Interviewer: The target is the Gnk2-homologous domain of Arabidopsis thaliana putative cysteine-rich repeat secretory protein 16: YLNHKCLANQGKYKPGSWYEKKLQSIIVSIGSGDGFTLGYDMMALGKDSDYVAVTNQCRGDSNGSMCRSCFATAIARVTRCPRYKGAIIWYDQCTLQISPFDT

The starting nanobody, numbered sequentially, is: QVQLQESGGGLVQAGGSLRLSCATSTHLSNFFAMAWFRQAPGKEREFVAVLIIKSGFTDYANSVKNRFTISRDNAKNTVYLQMNSLKPEDTAVYYCAATSRKQVNDSPAYFDNWGQGTQVTVSS

This is the structural model for those sequences.
Amino acid sequence: YLNHKCLANQGKYKPGSWYEKKLQSIIVSIGSGDGFTLGYDMMALGKDSDYVAVTNQCRGDSNGSMCRSCFATAIARVTRCPRYKGAIIWYDQCTLQISPFDT
Amino acid sequence: QVQLQESGGGLVQAGGSLRLSCATSTHLSNFFAMAWFRQAPGKEREFVAVLIIKSGFTDYANSVKNRFTISRDNAKNTVYLQMNSLKPEDTAVYYCAATSRKQVNDSPAYFDNWGQGTQVTVSS
């Protein structure tokens, strides 16, 4: 663990909101996908002006199971930014970013 | 080469129901998302519904919420659109779309696999 940043200027979402449902859908999709072999995954869901994007970037020497473990740990740390639309979590082996806009 | 084939379109009276099917030539798990779009005469192709394959998340255009349901059968590599309480305004060619790209919204530009379309006509 290196640092985290809760991006208050990007707003918060309410429990049960479409933002939360889209965010959880992306988290499930990344966690069950094969992007960890490459050490990079990015997923985004938009409708109208309501957008959610998640990026997981691992170090080049941390792909595969180490990247998957880092992602899972970083997702658990997101509870330190409760219901923030934007957050960045830095670990030595990976960076997790959540954004309410297209990056 | 991935192929999508729609079926189940036809003529139906207002208030009626119809179920569209979209059979794919590959396992649904090879896609990130599948969607339905429609195009009425003289109009642009518009978003109807989306399904995120891994999560099961669904979303709908406001004009069809609570009337249409997107679903799937993984064993048959098929996605469905159940259309209830049909209105004449629902008359269009309905297209199945799919993408393995991990960025989607309600624009057709985000989908790279398309079916040929099936006509749905709702009479008053």

Designer: All structures and binding outcomes here are predictions from a modeled interface, not measurements.

Interviewer: The first round makes F57P and N105D in the binder. F57 in CDR2 lies against target W18, K21, K22, S25 and L45, while N105 in CDR3 touches target G46. What happens?

Designer: Predicted binding is much weaker, with no reliable bound arrangement. Proline probably cannot replace the ring's broad contact, though the two substitutions aren't separated.

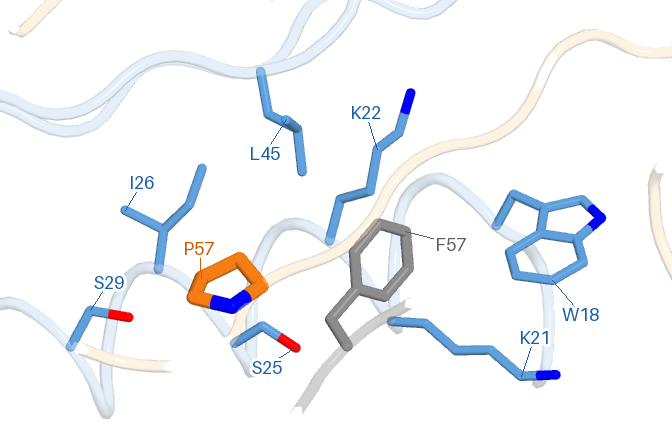
F57P is shown near target W18, K21, K22, S25 and L45, with the old side chain gray, the new one orange and the target blue. Throughout, dashed lines are the polar contacts of just the one model drawn; only those that persist from model to model count as bonds in the text.

Interviewer: What about F32L with D59A? F32 in CDR1 touches target M43 and L45, and D59 in CDR2 forms a salt bridge with target K47.

Designer: The pair is predicted to be beneficial and becomes the baseline. L32 keeps the M43 contact, and A59 grazes target W18. Binder D106 now pairs with K47 and V104 reaches L45, although binder Y60 and K102 lose some contacts. K47's change of partner may help seat CDR3, but neither substitution can take sole credit.

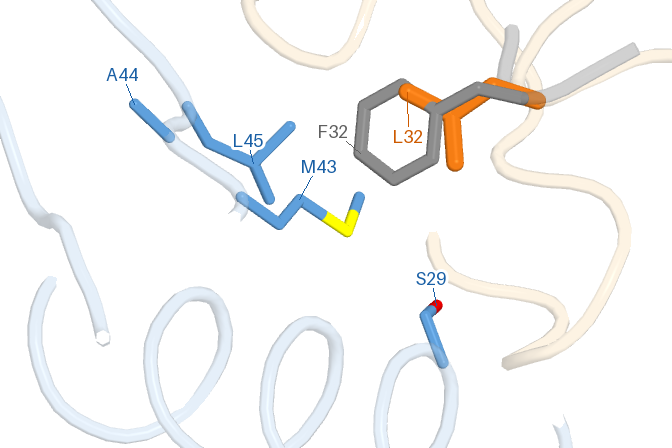
F32L is shown with target S29, M43, A44 and L45.

Interviewer: Next come I52F and D106N. I52 in CDR2 rests against target M43 and L45, and D106 holds that bridge to K47.

Designer: This is expected to be a much weaker binder, and it has no dependable placement. The ring may crowd the hydrophobic patch, while asparagine removes the charge that attracts K47.

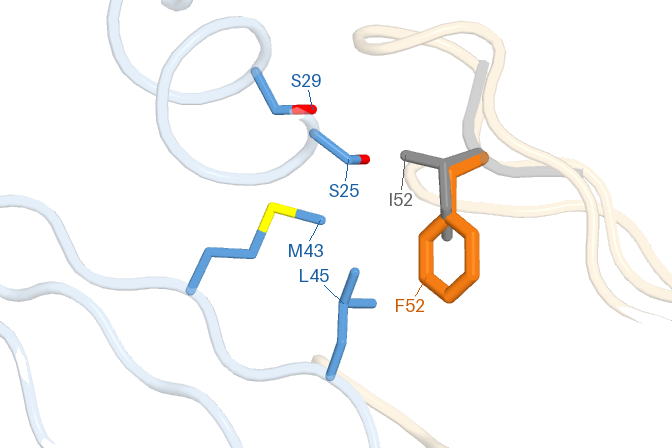
I52F is overlaid on the earlier design's pose near target M43 and L45.

Interviewer: And I52R with D106Y, replacing the same hydrophobic contact and salt bridge?

Designer: Predicted binding is much weaker, with no credible complex. Arginine would put a charge against nonpolar side chains, and tyrosine cannot form the bridge. Either could be responsible.

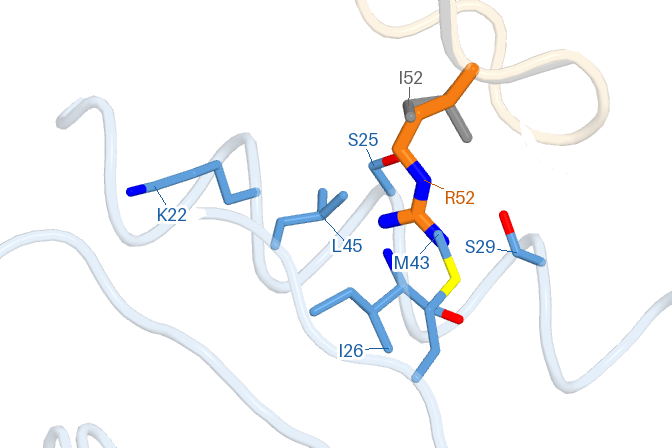
I52R is overlaid on the earlier design's pose near target S25, M43 and L45.

Interviewer: How does S55H fare? This CDR2 serine hydrogen-bonds to target S25 and touches V28.

Designer: It is predicted to be strongly deleterious, leaving the binding geometry uncertain. Histidine is probably too bulky to sit so close to the target's helix.

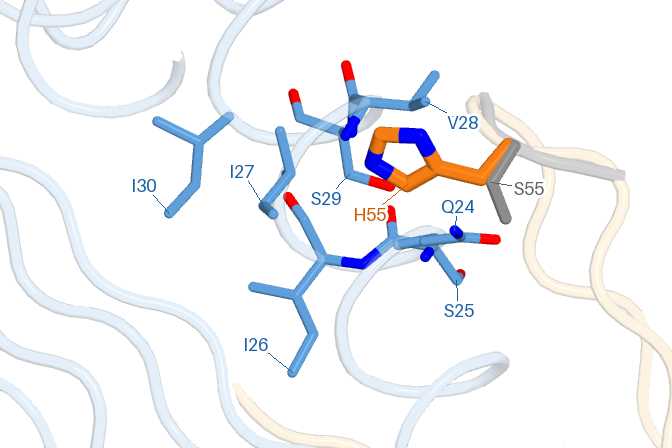
S55H is overlaid on the earlier design's pose near target S25, V28 and S29.

Interviewer: What does L32W do, where leucine touches target M43?

Designer: Predicted binding is much weaker, and no trustworthy arrangement emerges. The space beside M43 may be too small for tryptophan's double ring.

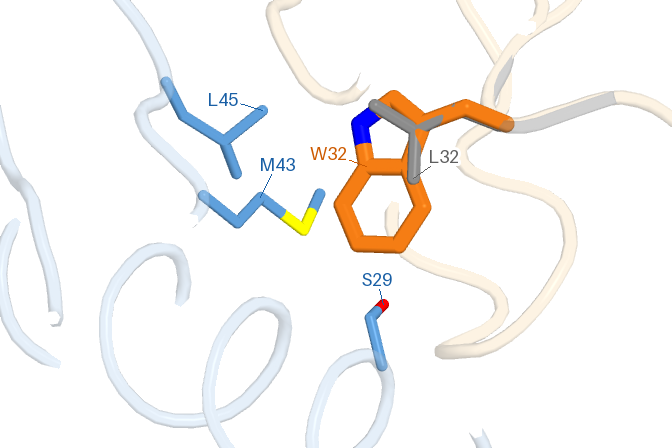
L32W is overlaid on the earlier design's pose near target S29, M43 and L45.

Interviewer: Now take K54A with N105K. K54 in CDR2 touches target S29 and hydrogen-bonds to the S32 backbone, while N105 meets target G46.

Designer: This is expected to be a weaker binder, so the baseline stays. A54 retains S29 but loses the hydrogen bond. K105 forms a salt bridge with target D102, while binder Q103 loses contact with target A44. The new bridge apparently doesn't repay those losses.

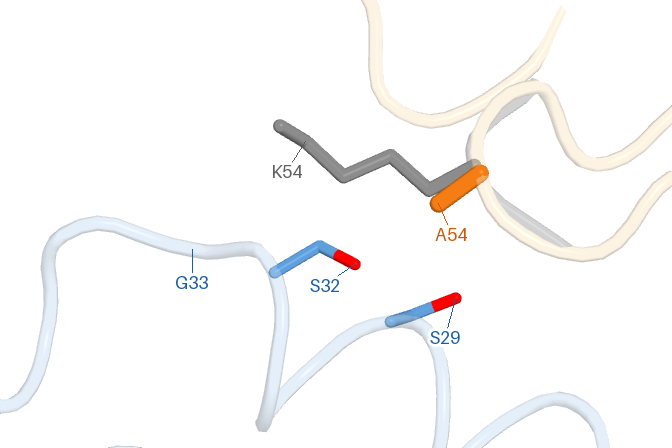
K54A is shown with target S29, S32 and G33.

Interviewer: What about K102R with N105D? K102 in CDR3 forms a salt bridge with target D41, touches M42 and shares a backbone hydrogen bond with A44. N105 still meets G46.

Designer: The pair is predicted to be neutral and isn't kept. R102 preserves the D41 and A44 links and hydrogen-bonds to the M42 backbone. D105 pairs with target K47, and binder Q103 bonds to the G46 backbone. These added contacts don't explain the unchanged result.

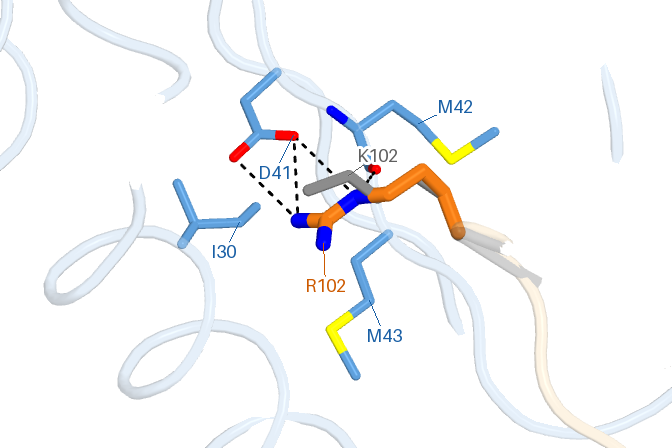
K102R is shown with target I30, D41, M42 and M43.

Interviewer: And Q103Y with Y110R, both in CDR3? Q103 touches target A44, while Y110 makes no persistent contact.

Designer: Predicted binding is stronger, and both join the baseline. Y103 keeps A44, reaches target Y51 and hydrogen-bonds to the G46 backbone. R110 has no lasting contact either, so position 103 is the likelier contributor, though it isn't isolated.

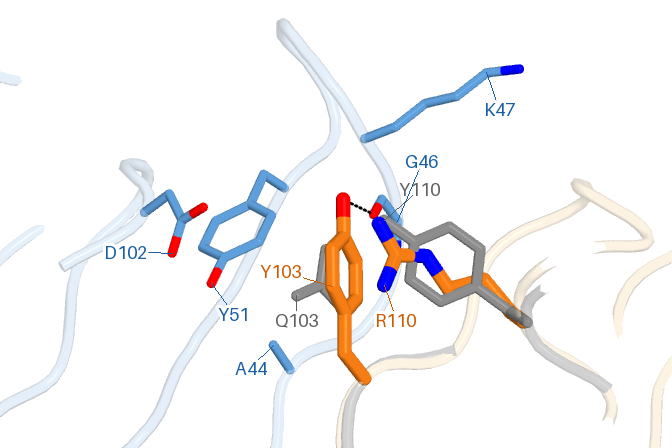
Q103Y and Y110R are shown with target A44, G46, K47, Y51 and D102.

Interviewer: Next are K54N and N105Q. The lysine engages target S29 and the S32 backbone, and N105 touches G46.

Designer: Together they are predicted to be strongly deleterious, with no reliable placement. Asparagine may lack lysine's reach, or glutamine may fit poorly beside G46.

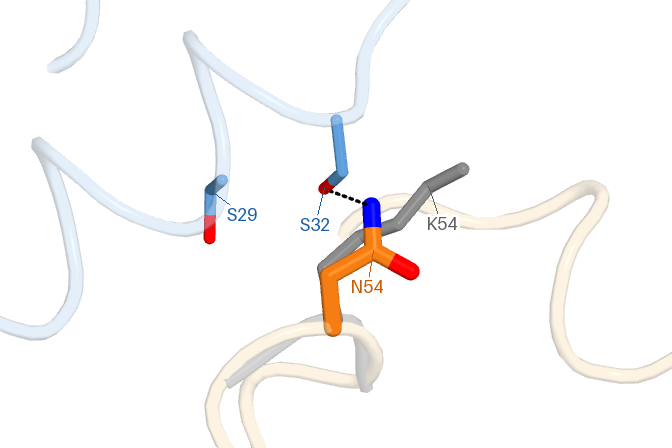
K54N is shown with target S29 and S32.

Interviewer: How about Y103I? The tyrosine touches target A44 and Y51 and bonds to the G46 backbone.

Designer: This is expected to be a stronger binder and becomes the baseline. I103 gives up Y51 and the hydrogen bond but nestles against target M42 and A44. Binder N105 now bonds to G46, and F57 regains contact with target L45. A compact hydrophobic side chain seems to suit this strand.

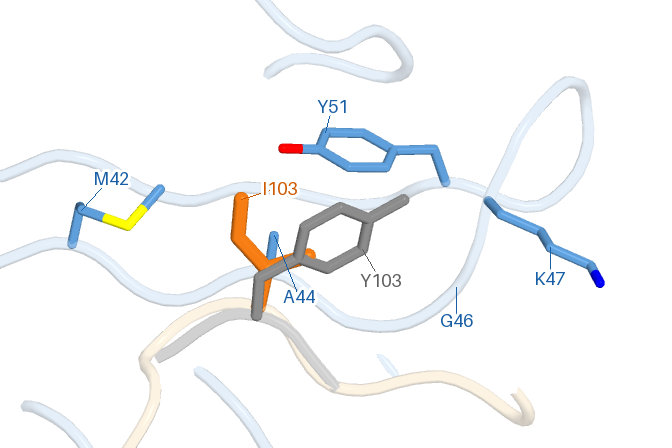
Y103I is shown with target M42, A44, G46 and Y51.

Interviewer: What does K102R do alone, with lysine still engaging target D41, M42 and A44?

Designer: Predicted binding is about the same, so lysine stays. Arginine again keeps the D41 bridge and A44 bond, and bonds to the M42 backbone. Either long, positive side chain appears to serve.

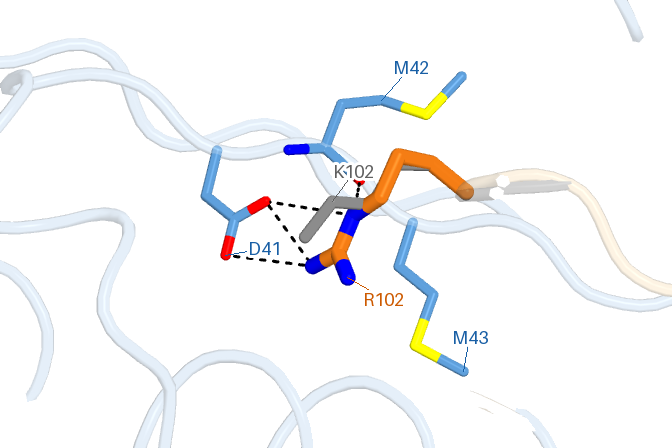
K102R is shown with target D41, M42 and M43.

Interviewer: Consider V104T with N105D. V104 in CDR3 makes backbone hydrogen bonds with target A44 and G46 and touches L45. N105 bonds to G46 and touches K47.

Designer: Predicted binding is much weaker. T104 keeps the backbone bonds but loses L45, and D105 touches G46 and K47 without the hydrogen bond. Binder I52 also loses target M43, and F57 loses L45. Since N105D appears in an earlier neutral pair, I suspect threonine's hydroxyl disturbs the hydrophobic cluster, though the lost G46 bond may matter too.

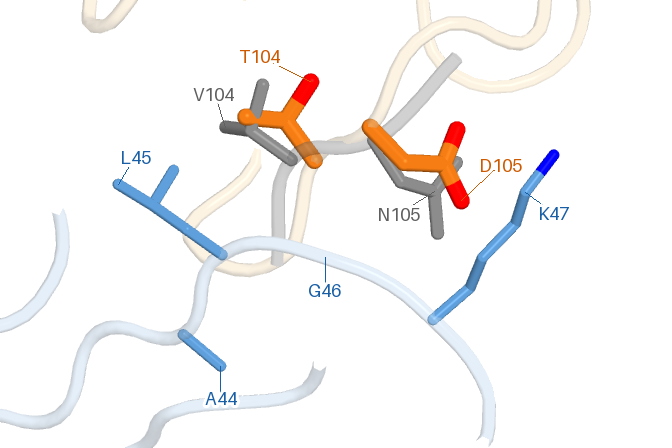
V104T and N105D are shown with target A44, L45, G46 and K47.

Interviewer: And L32N, at the leucine beside target M43?

Designer: It is predicted to be neutral, and leucine stays. N32 still touches M43, and binder K54 picks up target G33. Size may matter more than polarity here.

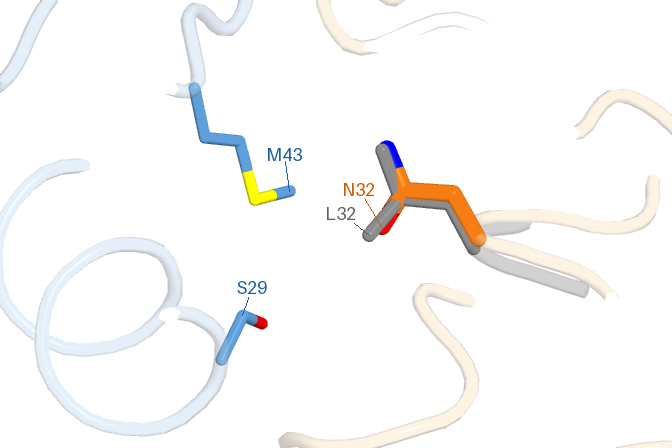
L32N is shown with target S29 and M43.

Interviewer: What happens with K102V, replacing the lysine that engages target D41, M42 and A44?

Designer: It is expected to be a much weaker binder, with no dependable complex. Valine cannot pair with D41, which probably explains why it differs so much from arginine.

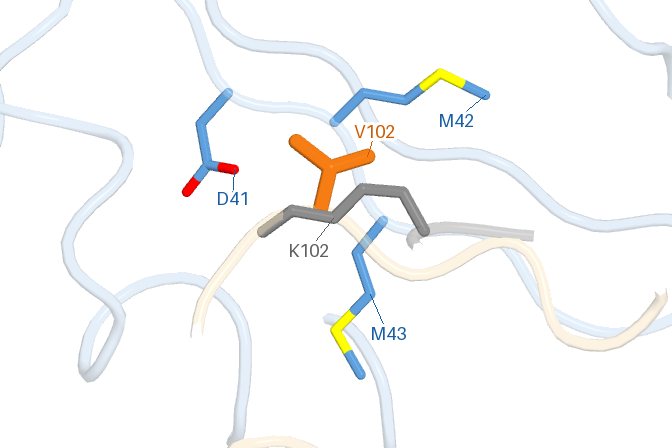
K102V is shown with target D41, M42 and M43.

Interviewer: What about S55T with N105Q? S55 bonds to target S25 and touches V28, while N105 bonds to target G46 and touches K47.

Designer: The pair is predicted to be strongly deleterious, and its placement is unresolved. Each substitution adds just one carbon, suggesting that at least one site is tight.

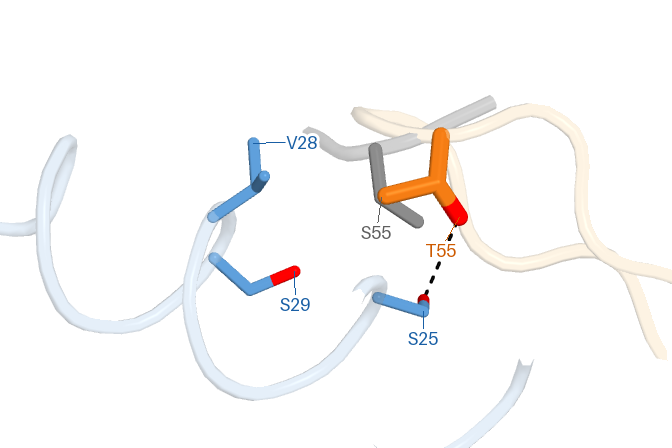
S55T is shown with target S25, V28 and S29.

Interviewer: Which design comes out best?

Designer: The one carrying F32L, D59A, Q103I and Y110R, whose predicted binding is much stronger than the starting nanobody's: QVQLQESGGGLVQAGGSLRLSCATSTHLSNFLAMAWFRQAPGKEREFVAVLIIKSGFTAYANSVKNRFTISRDNAKNTVYLQMNSLKPEDTAVYYCAATSRKIVNDSPARFDNWGQGTQVTVSS

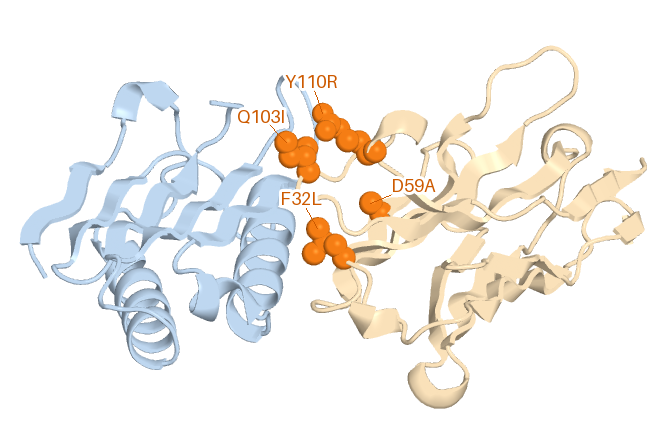
The final complex is shown with the target pale blue, the binder pale orange and the side chains that differ from the start as orange spheres.

Interviewer: So what does this target want from a binder?

Designer: The predictions favor hydrophobic cover for the target strand from M42 to L45, supplied by binder I52, I103 and V104, with aromatic F57 spanning strand and helix. The backbone at binder 102 and 104 bonds to target A44 and G46. Complementary charges flank that stretch: lysine or arginine at 102 for target D41, and aspartate at 106 for target K47. They also favor a medium-sized residue at 32, a small serine at 55, and keeping K54 and N105.

They argue against tryptophan at 32, histidine at 55 and valine at 102. Proline at 57, aromatic or charged residues at 52, shorter ones at 54, threonine at 104, longer ones at 105 and uncharged ones at 106 also look unfavorable, though that evidence comes only from paired substitutions.